The target is an aconitase X swivel domain-containing protein from Phyllobacteriaceae.

Target sequence: MTPSDVRTTGVDVLVPGQCCGKPMQIEPLSFWGGFDSSDGRVIDRFHPAHTISLTGHILFMAHARGSSSGASVLAEAIRLRTAPAAFCLLQRDAIIAIGAMVAQRLYALPCPVLVFRDADRWSDLATQNRLRIDATPDGVDIEA

Starting nanobody (both chains are numbered sequentially): EVQLVESGGGLVQAGGSLRLSCVASGIDISKYAIAWYRQPPGNERDWVATIYRGIASPADSVKGRFTVSRDNAKNTLYLQMNSLEPEDTATYYCWDNYNNIWGQGTLVTVSS

Computed backbone of the complex, before any changes:
Amino acid sequence: MTPSDVRTTGVDVLVPGQCCGKPMQIEPLSFWGGFDSSDGRVIDRFHPAHTISLTGHILFMAHARGSSSGASVLAEAIRLRTAPAAFCLLQRDAIIAIGAMVAQRLYALPCPVLVFRDADRWSDLATQNRLRIDATPDGVDIEA
Amino acid sequence: EVQLVESGGGLVQAGGSLRLSCVASGIDISKYAIAWYRQPPGNERDWVATIYRGIASPADSVKGRFTVSRDNAKNTLYLQMNSLEPEDTATYYCWDNYNNIWGQGTLVTVSS
Repeated sequence: MTPSDVRTTGVDVLVPGQCCGKPMQIEPLSFWGGFDSSDGRVIDRFHPAHTISLTGHILFMAHARGSSSGASVLAEAIRLRTAPAAFCLLQRDAIIAIGAMVAQRLYALPCPVLVFRDADRWSDLATQNRLRIDATPDGVDIEA
Repeated sequence: EVQLVESGGGLVQAGGSLRLSCVASGIDISKYAIAWYRQPPGNERDWVATIYRGIASPADSVKGRFTVSRDNAKNTLYLQMNSLEPEDTATYYCWDNYNNIWGQGTLVTVSS
């Protein structure tokens, strides 16, 4: 075992998986009504990211908003390959976690969902050009 | 760089079988989710099957007829297609979820 094998501390893994992508930080979004699974775009007209594509990004969002129907929107987006590659949250969120877990169970397509306890670390990672995430039930490695 | 190269497509009669291969380079397919998608003529790409961490998950429409597997020593993903139907006619692609890389595709035509 090398020093690079040390997992990132202060991060809870709600849904395991692996991805890499460019981080993107947005304000809280409801996937039900605010996100279009067919093209990966924010469609909430009042959201600051309106019209922006979330596809393939490692999404930094403090928490989600909206109803449990957002889980099905996310699972469909994962199947269609229009979803964010991963979610980096500051609060536990059952809707996002359920959507990602359903997609992993049905399609075997990972979309990691992480919860950071340290907001400074979270903000720092959100500014990187590219992140690599390797999340297991026991912990996570995140590399810039 | 990551590359995926599909092969094994061709013309087959309904009820027949084909085995598609996806040879990967630049990525260890034993660690990452690699999936088969297909694009029927004039239609959108549709999910067929994924293999991830040794677990294979086929779409309902092909369950029981198609089997995804891999050979880690050859870094190759396979799609065994049995009991082929004309509706299975499509270009088949393998897709590397981690890097978002597609192969060039291999055409499968199933005649009645």

All structures and binding effects here are computed, and would need experiments to confirm them.

What does T50Q do? The binder's T50, in CDR2, hydrogen-bonds to the backbone of target Y107 and rests against A108 and L109.

Result: Predicted binding is reduced, and the starting design remains the parent sequence. The variant cannot be placed reliably. Glutamine can form hydrogen bonds too, but is probably too long for this spot.

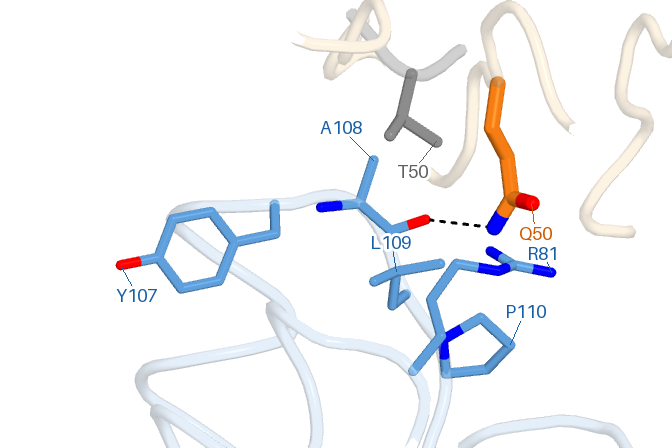
T50Q near target Y107, A108, L109 and P110, with the old side chain gray, the new one orange and target residues blue. Each close-up shows one of several predicted models, with close polar atoms joined by dashes; the text follows the consensus of the predictions, so the two can differ.

Can isoleucine stand in for tyrosine in Y98I? This CDR3 residue lies along the target strand at Q18, C19 and C20.

Result: The variant underperforms badly in silico and is dropped. Its binding position is uncertain, perhaps because a branched side chain cannot cover the strand as a flat ring does.

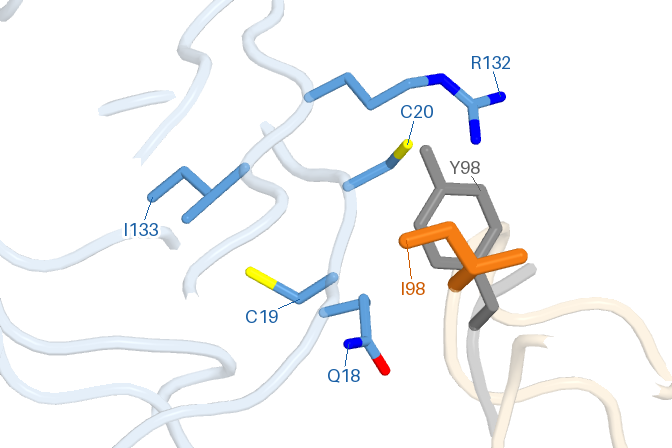
Y98I beside target Q18, C19 and C20.

How do R53Q and S57A fare together in CDR2? R53 only grazes target Q18 and D134, while S57 hydrogen-bonds to the L106 backbone and leans on Y107.

Result: Predicted binding is essentially unchanged, so the parent sequence stays. Q53 makes no lasting contact, and A57 keeps only the contact with Y107. The salt bridge from binder D46 to target R79 also disappears, suggesting that neither polar link is crucial.

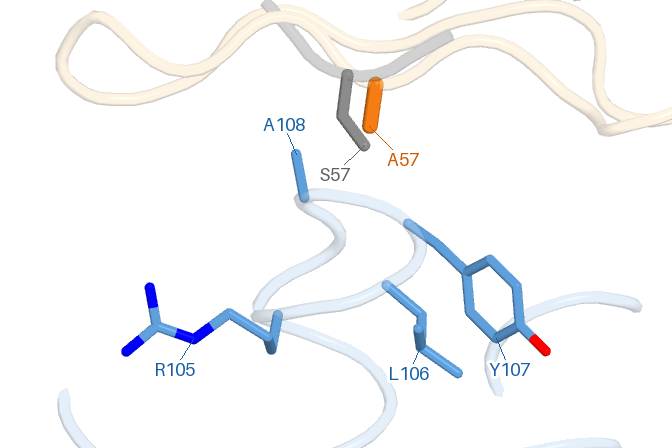
S57A beside target L106 and Y107.

What if T50D is paired with Y98S? These replace the threonine bonded to the target's Y107 backbone and the ring covering Q18 to C20.

Result: Predicted affinity falls sharply, and neither mutation is kept. No dependable pose emerges. Aspartate may bury a charge and serine may leave the strand uncovered, but their effects cannot be separated.

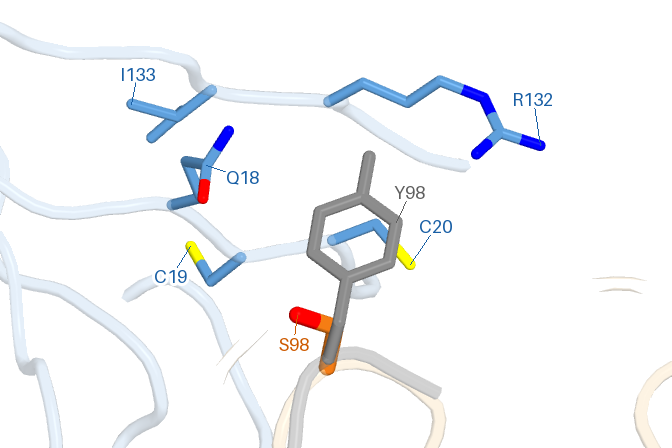
Y98S, overlaid on the parent's pose, near target Q18, C19 and C20.

How do the charged substitutions Y52R and Y98D behave? Y52, in CDR2, hydrogen-bonds to target Q18 and sits against P110, and Y98 also touches Q18.

Result: The pair scores far below the parent sequence and is discarded. The model finds no clear placement, plausibly because two rings give way to charges that are costly to bury.

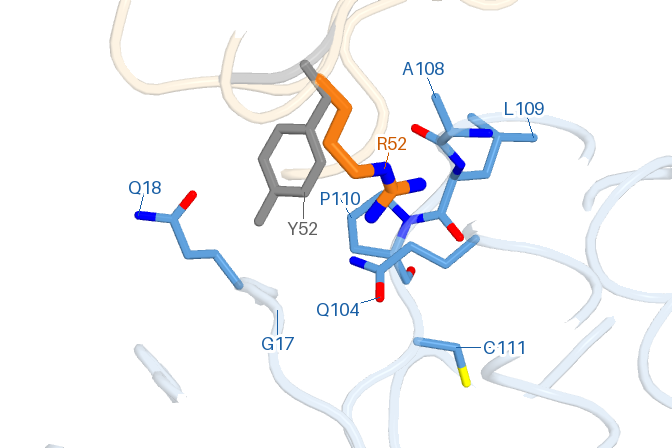
Y52R, overlaid on the parent's pose, near target Q18 and P110.

What about the hydrophobic replacements Y32M and Y52L? Y32, in CDR1, rests on target Q18, while Y52 spans Q18 and P110.

Result: This step is expected to hurt greatly and is not adopted. The complex is poorly defined. Losing two aromatic contacts around Q18 could explain this, though either mutation might suffice.

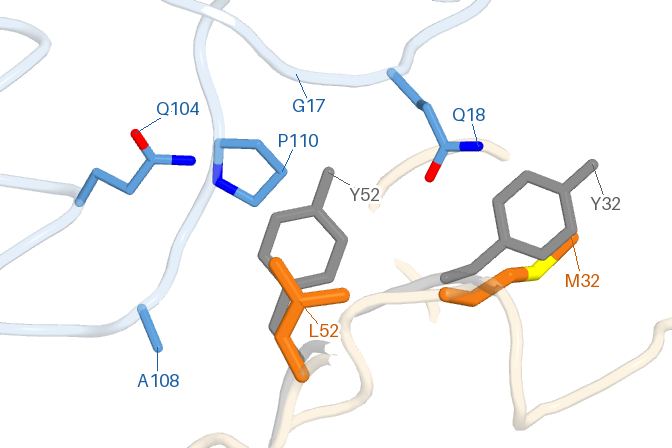
Y52L and Y32M, overlaid on the parent's pose, near target Q18 and P110.

What does Y52L do alone? Y32 stays, and only the tyrosine touching both Q18 and P110 on the target changes.

Result: Predicted binding is again greatly reduced, with no trustworthy pose, so Y52 stays. This mutation could account for the previous outcome by itself. Leucine probably misses both the hydrogen bond and the ring's fit against proline.

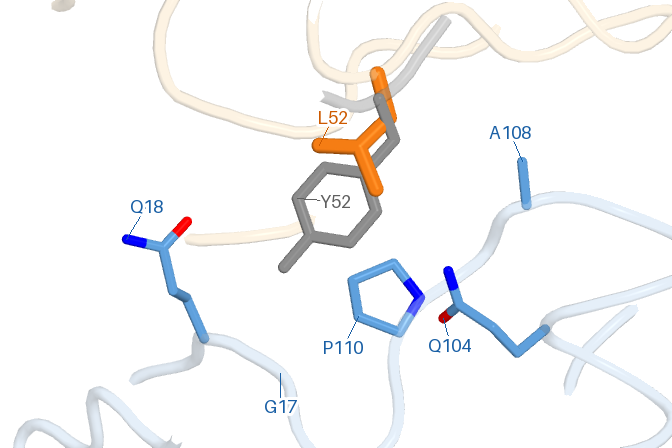
Y52L beside target Q18 and P110.

How does CDR3 respond to Y98L with N99L? Y98 covers the target's Q18 to C20, whereas N99 just brushes C20 and R130.

Result: The double mutant scores far below the parent sequence and is set aside. Its placement is unresolved. Given Y98I, the lost ring is the likelier cause, although N99L is not tested alone.

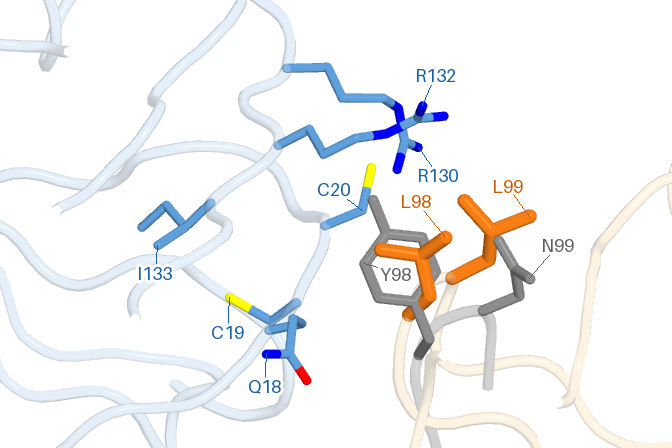
Y98L and N99L near target Q18, C19, C20 and R130.

What happens with T50F? It puts an aromatic ring where threonine meets the target's Y107 backbone, A108 and L109.

Result: Predicted affinity falls steeply, and T50 is retained. The variant has no convincing pose. Taken with glutamine and aspartate, this suggests a site suited to a small, uncharged hydrogen-bond donor.

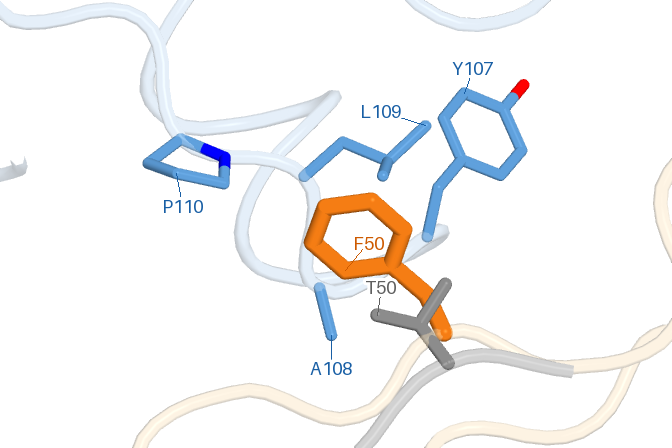
T50F, overlaid on the parent's pose, near target Y107, A108 and L109.

Does Y98V suit the strand? A compact valine replaces the tyrosine on target Q18, C19 and C20.

Result: It underperforms heavily in silico and is rejected, again without a reliable placement. Every replacement tried here lacks both the ring and its reach, so hydrophobicity alone seems insufficient.

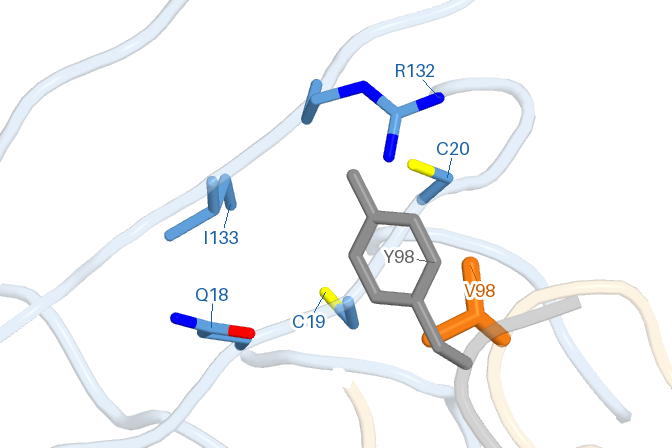
Y98V beside target Q18, C19 and C20.

What comes of N99S? The CDR3 asparagine has only glancing contact with target C20 and R130.

Result: Predicted binding is improved, and this variant becomes the parent sequence. S99 skims C20 and no longer reaches R130. The contacts do not explain the gain, though a smaller neighbor might let Y98 settle more easily.

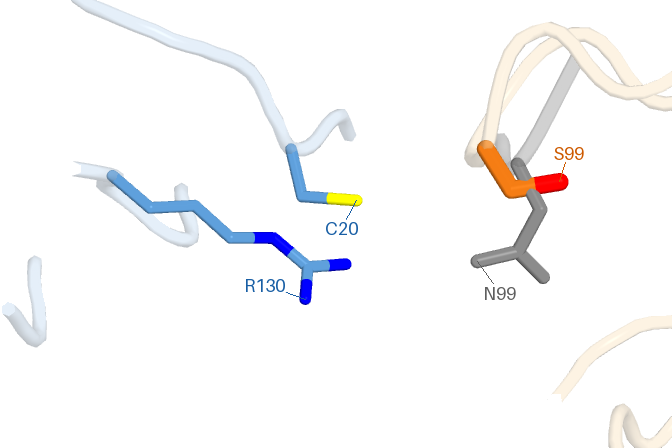
N99S near target C20 and R130.

How does A33L fare? The CDR1 alanine sits directly against target P110.

Result: The mutation is expected to hurt severely, so the N99S parent stands. The binder no longer docks convincingly, probably because leucine needs more room than this close contact allows.

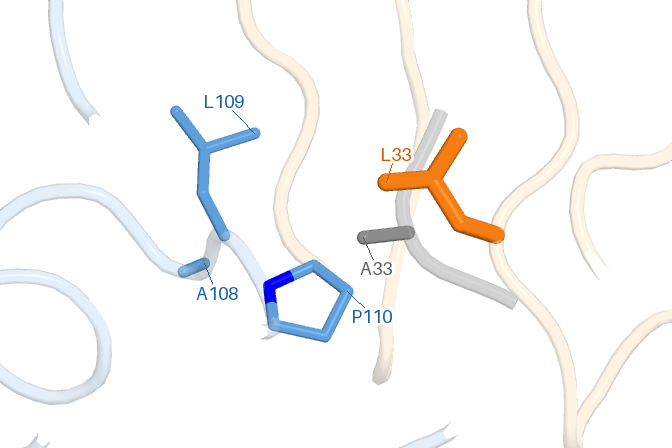
A33L near target A108, L109 and P110.

What does I55Q change? This CDR2 isoleucine has no consistent contact with the target.

Result: The variant outperforms the parent sequence in silico, and Q55 is carried forward with S99. Q55 makes no consistent contact either, though binder S57 picks up its contact with target Y107 again. A polar residue may suit this apparently exposed position, but the cause is unclear.

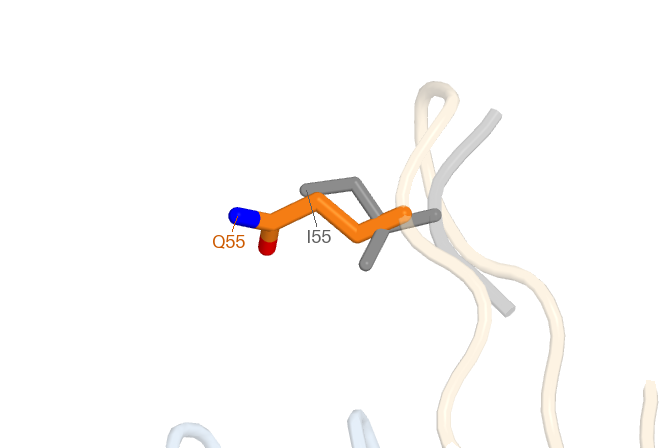
I55Q, with no target residue close enough to be drawn.

What follows from N97F? In the parent sequence, this CDR3 asparagine rests against target P110.

Result: Predicted affinity falls substantially, and N97 stays. F97 still touches P110 and forms a backbone hydrogen bond with C20, but the binder shifts. Its K31 gains a backbone hydrogen bond to target Q18, and its Y32 bonds to and rests on D134. Meanwhile, framework residues Y37, D46 and W47 all lose hold of target R79. The new contacts apparently cannot repay that loss.

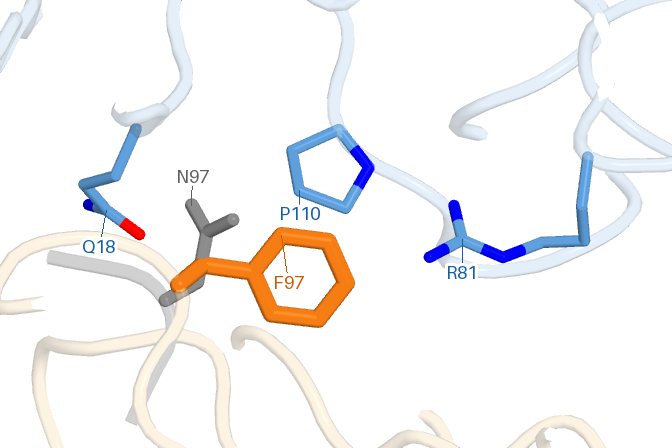
N97F near target Q18, R81 and P110, with the old binder overlaid on the new pose.

How does S57A behave alongside P58Y? In CDR2, S57 bonds to the target's L106 backbone and touches Y107, while P58 has no regular target contact.

Result: The pair scores above the parent sequence, and both are kept. A57 retains the Y107 contact without the hydrogen bond, and Y58 makes no persistent contact. Replacing proline may let the loop adjust, but neither mutation is tested alone.

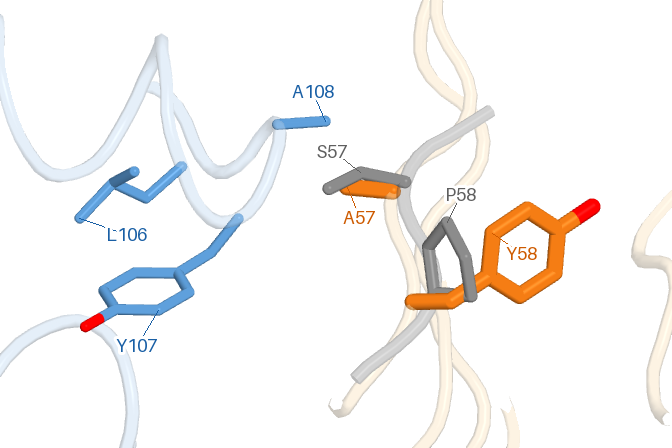
S57A and P58Y near target L106, Y107 and A108.

The best design combines I55Q, S57A, P58Y and N99S, and its predicted binding is far better than that of the start.

Final sequence: EVQLVESGGGLVQAGGSLRLSCVASGIDISKYAIAWYRQPPGNERDWVATIYRGQAAYADSVKGRFTVSRDNAKNTLYLQMNSLEPEDTATYYCWDNYSNIWGQGTLVTVSS

In its confidently modelled interface, Q55 now hydrogen-bonds to the target's Q104 side chain and the backbones of Q104 and R105. Both Q55 and Y52 touch A108, and Y98 adds a backbone hydrogen bond with C20.

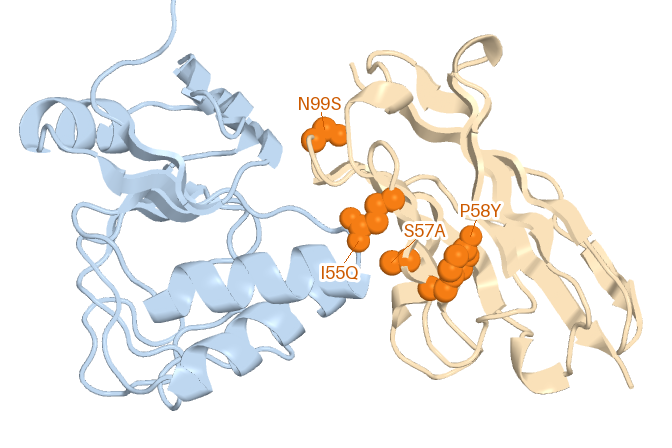
The final complex, with the target pale blue, the binder pale orange and the changed side chains as orange spheres.

For this target, the predictions favor tyrosine at binder position 98, over the Q18 to C20 strand, and at 52, between Q18 and P110. They favor small residues against the Y107 to P110 stretch: threonine at 50 for its backbone hydrogen bond, and alanine at 33. Framework residues Y37, D46, W47, W95 and W102 cover target R79 and R81 and, although never mutated, appear worth preserving. The predicted gains come at the edges, from serine at 99, glutamine at 55, and alanine at 57 together with tyrosine at 58. The changes to avoid are aliphatic or charged replacements for Y52 and Y98, and added bulk at 33, 50 or 97.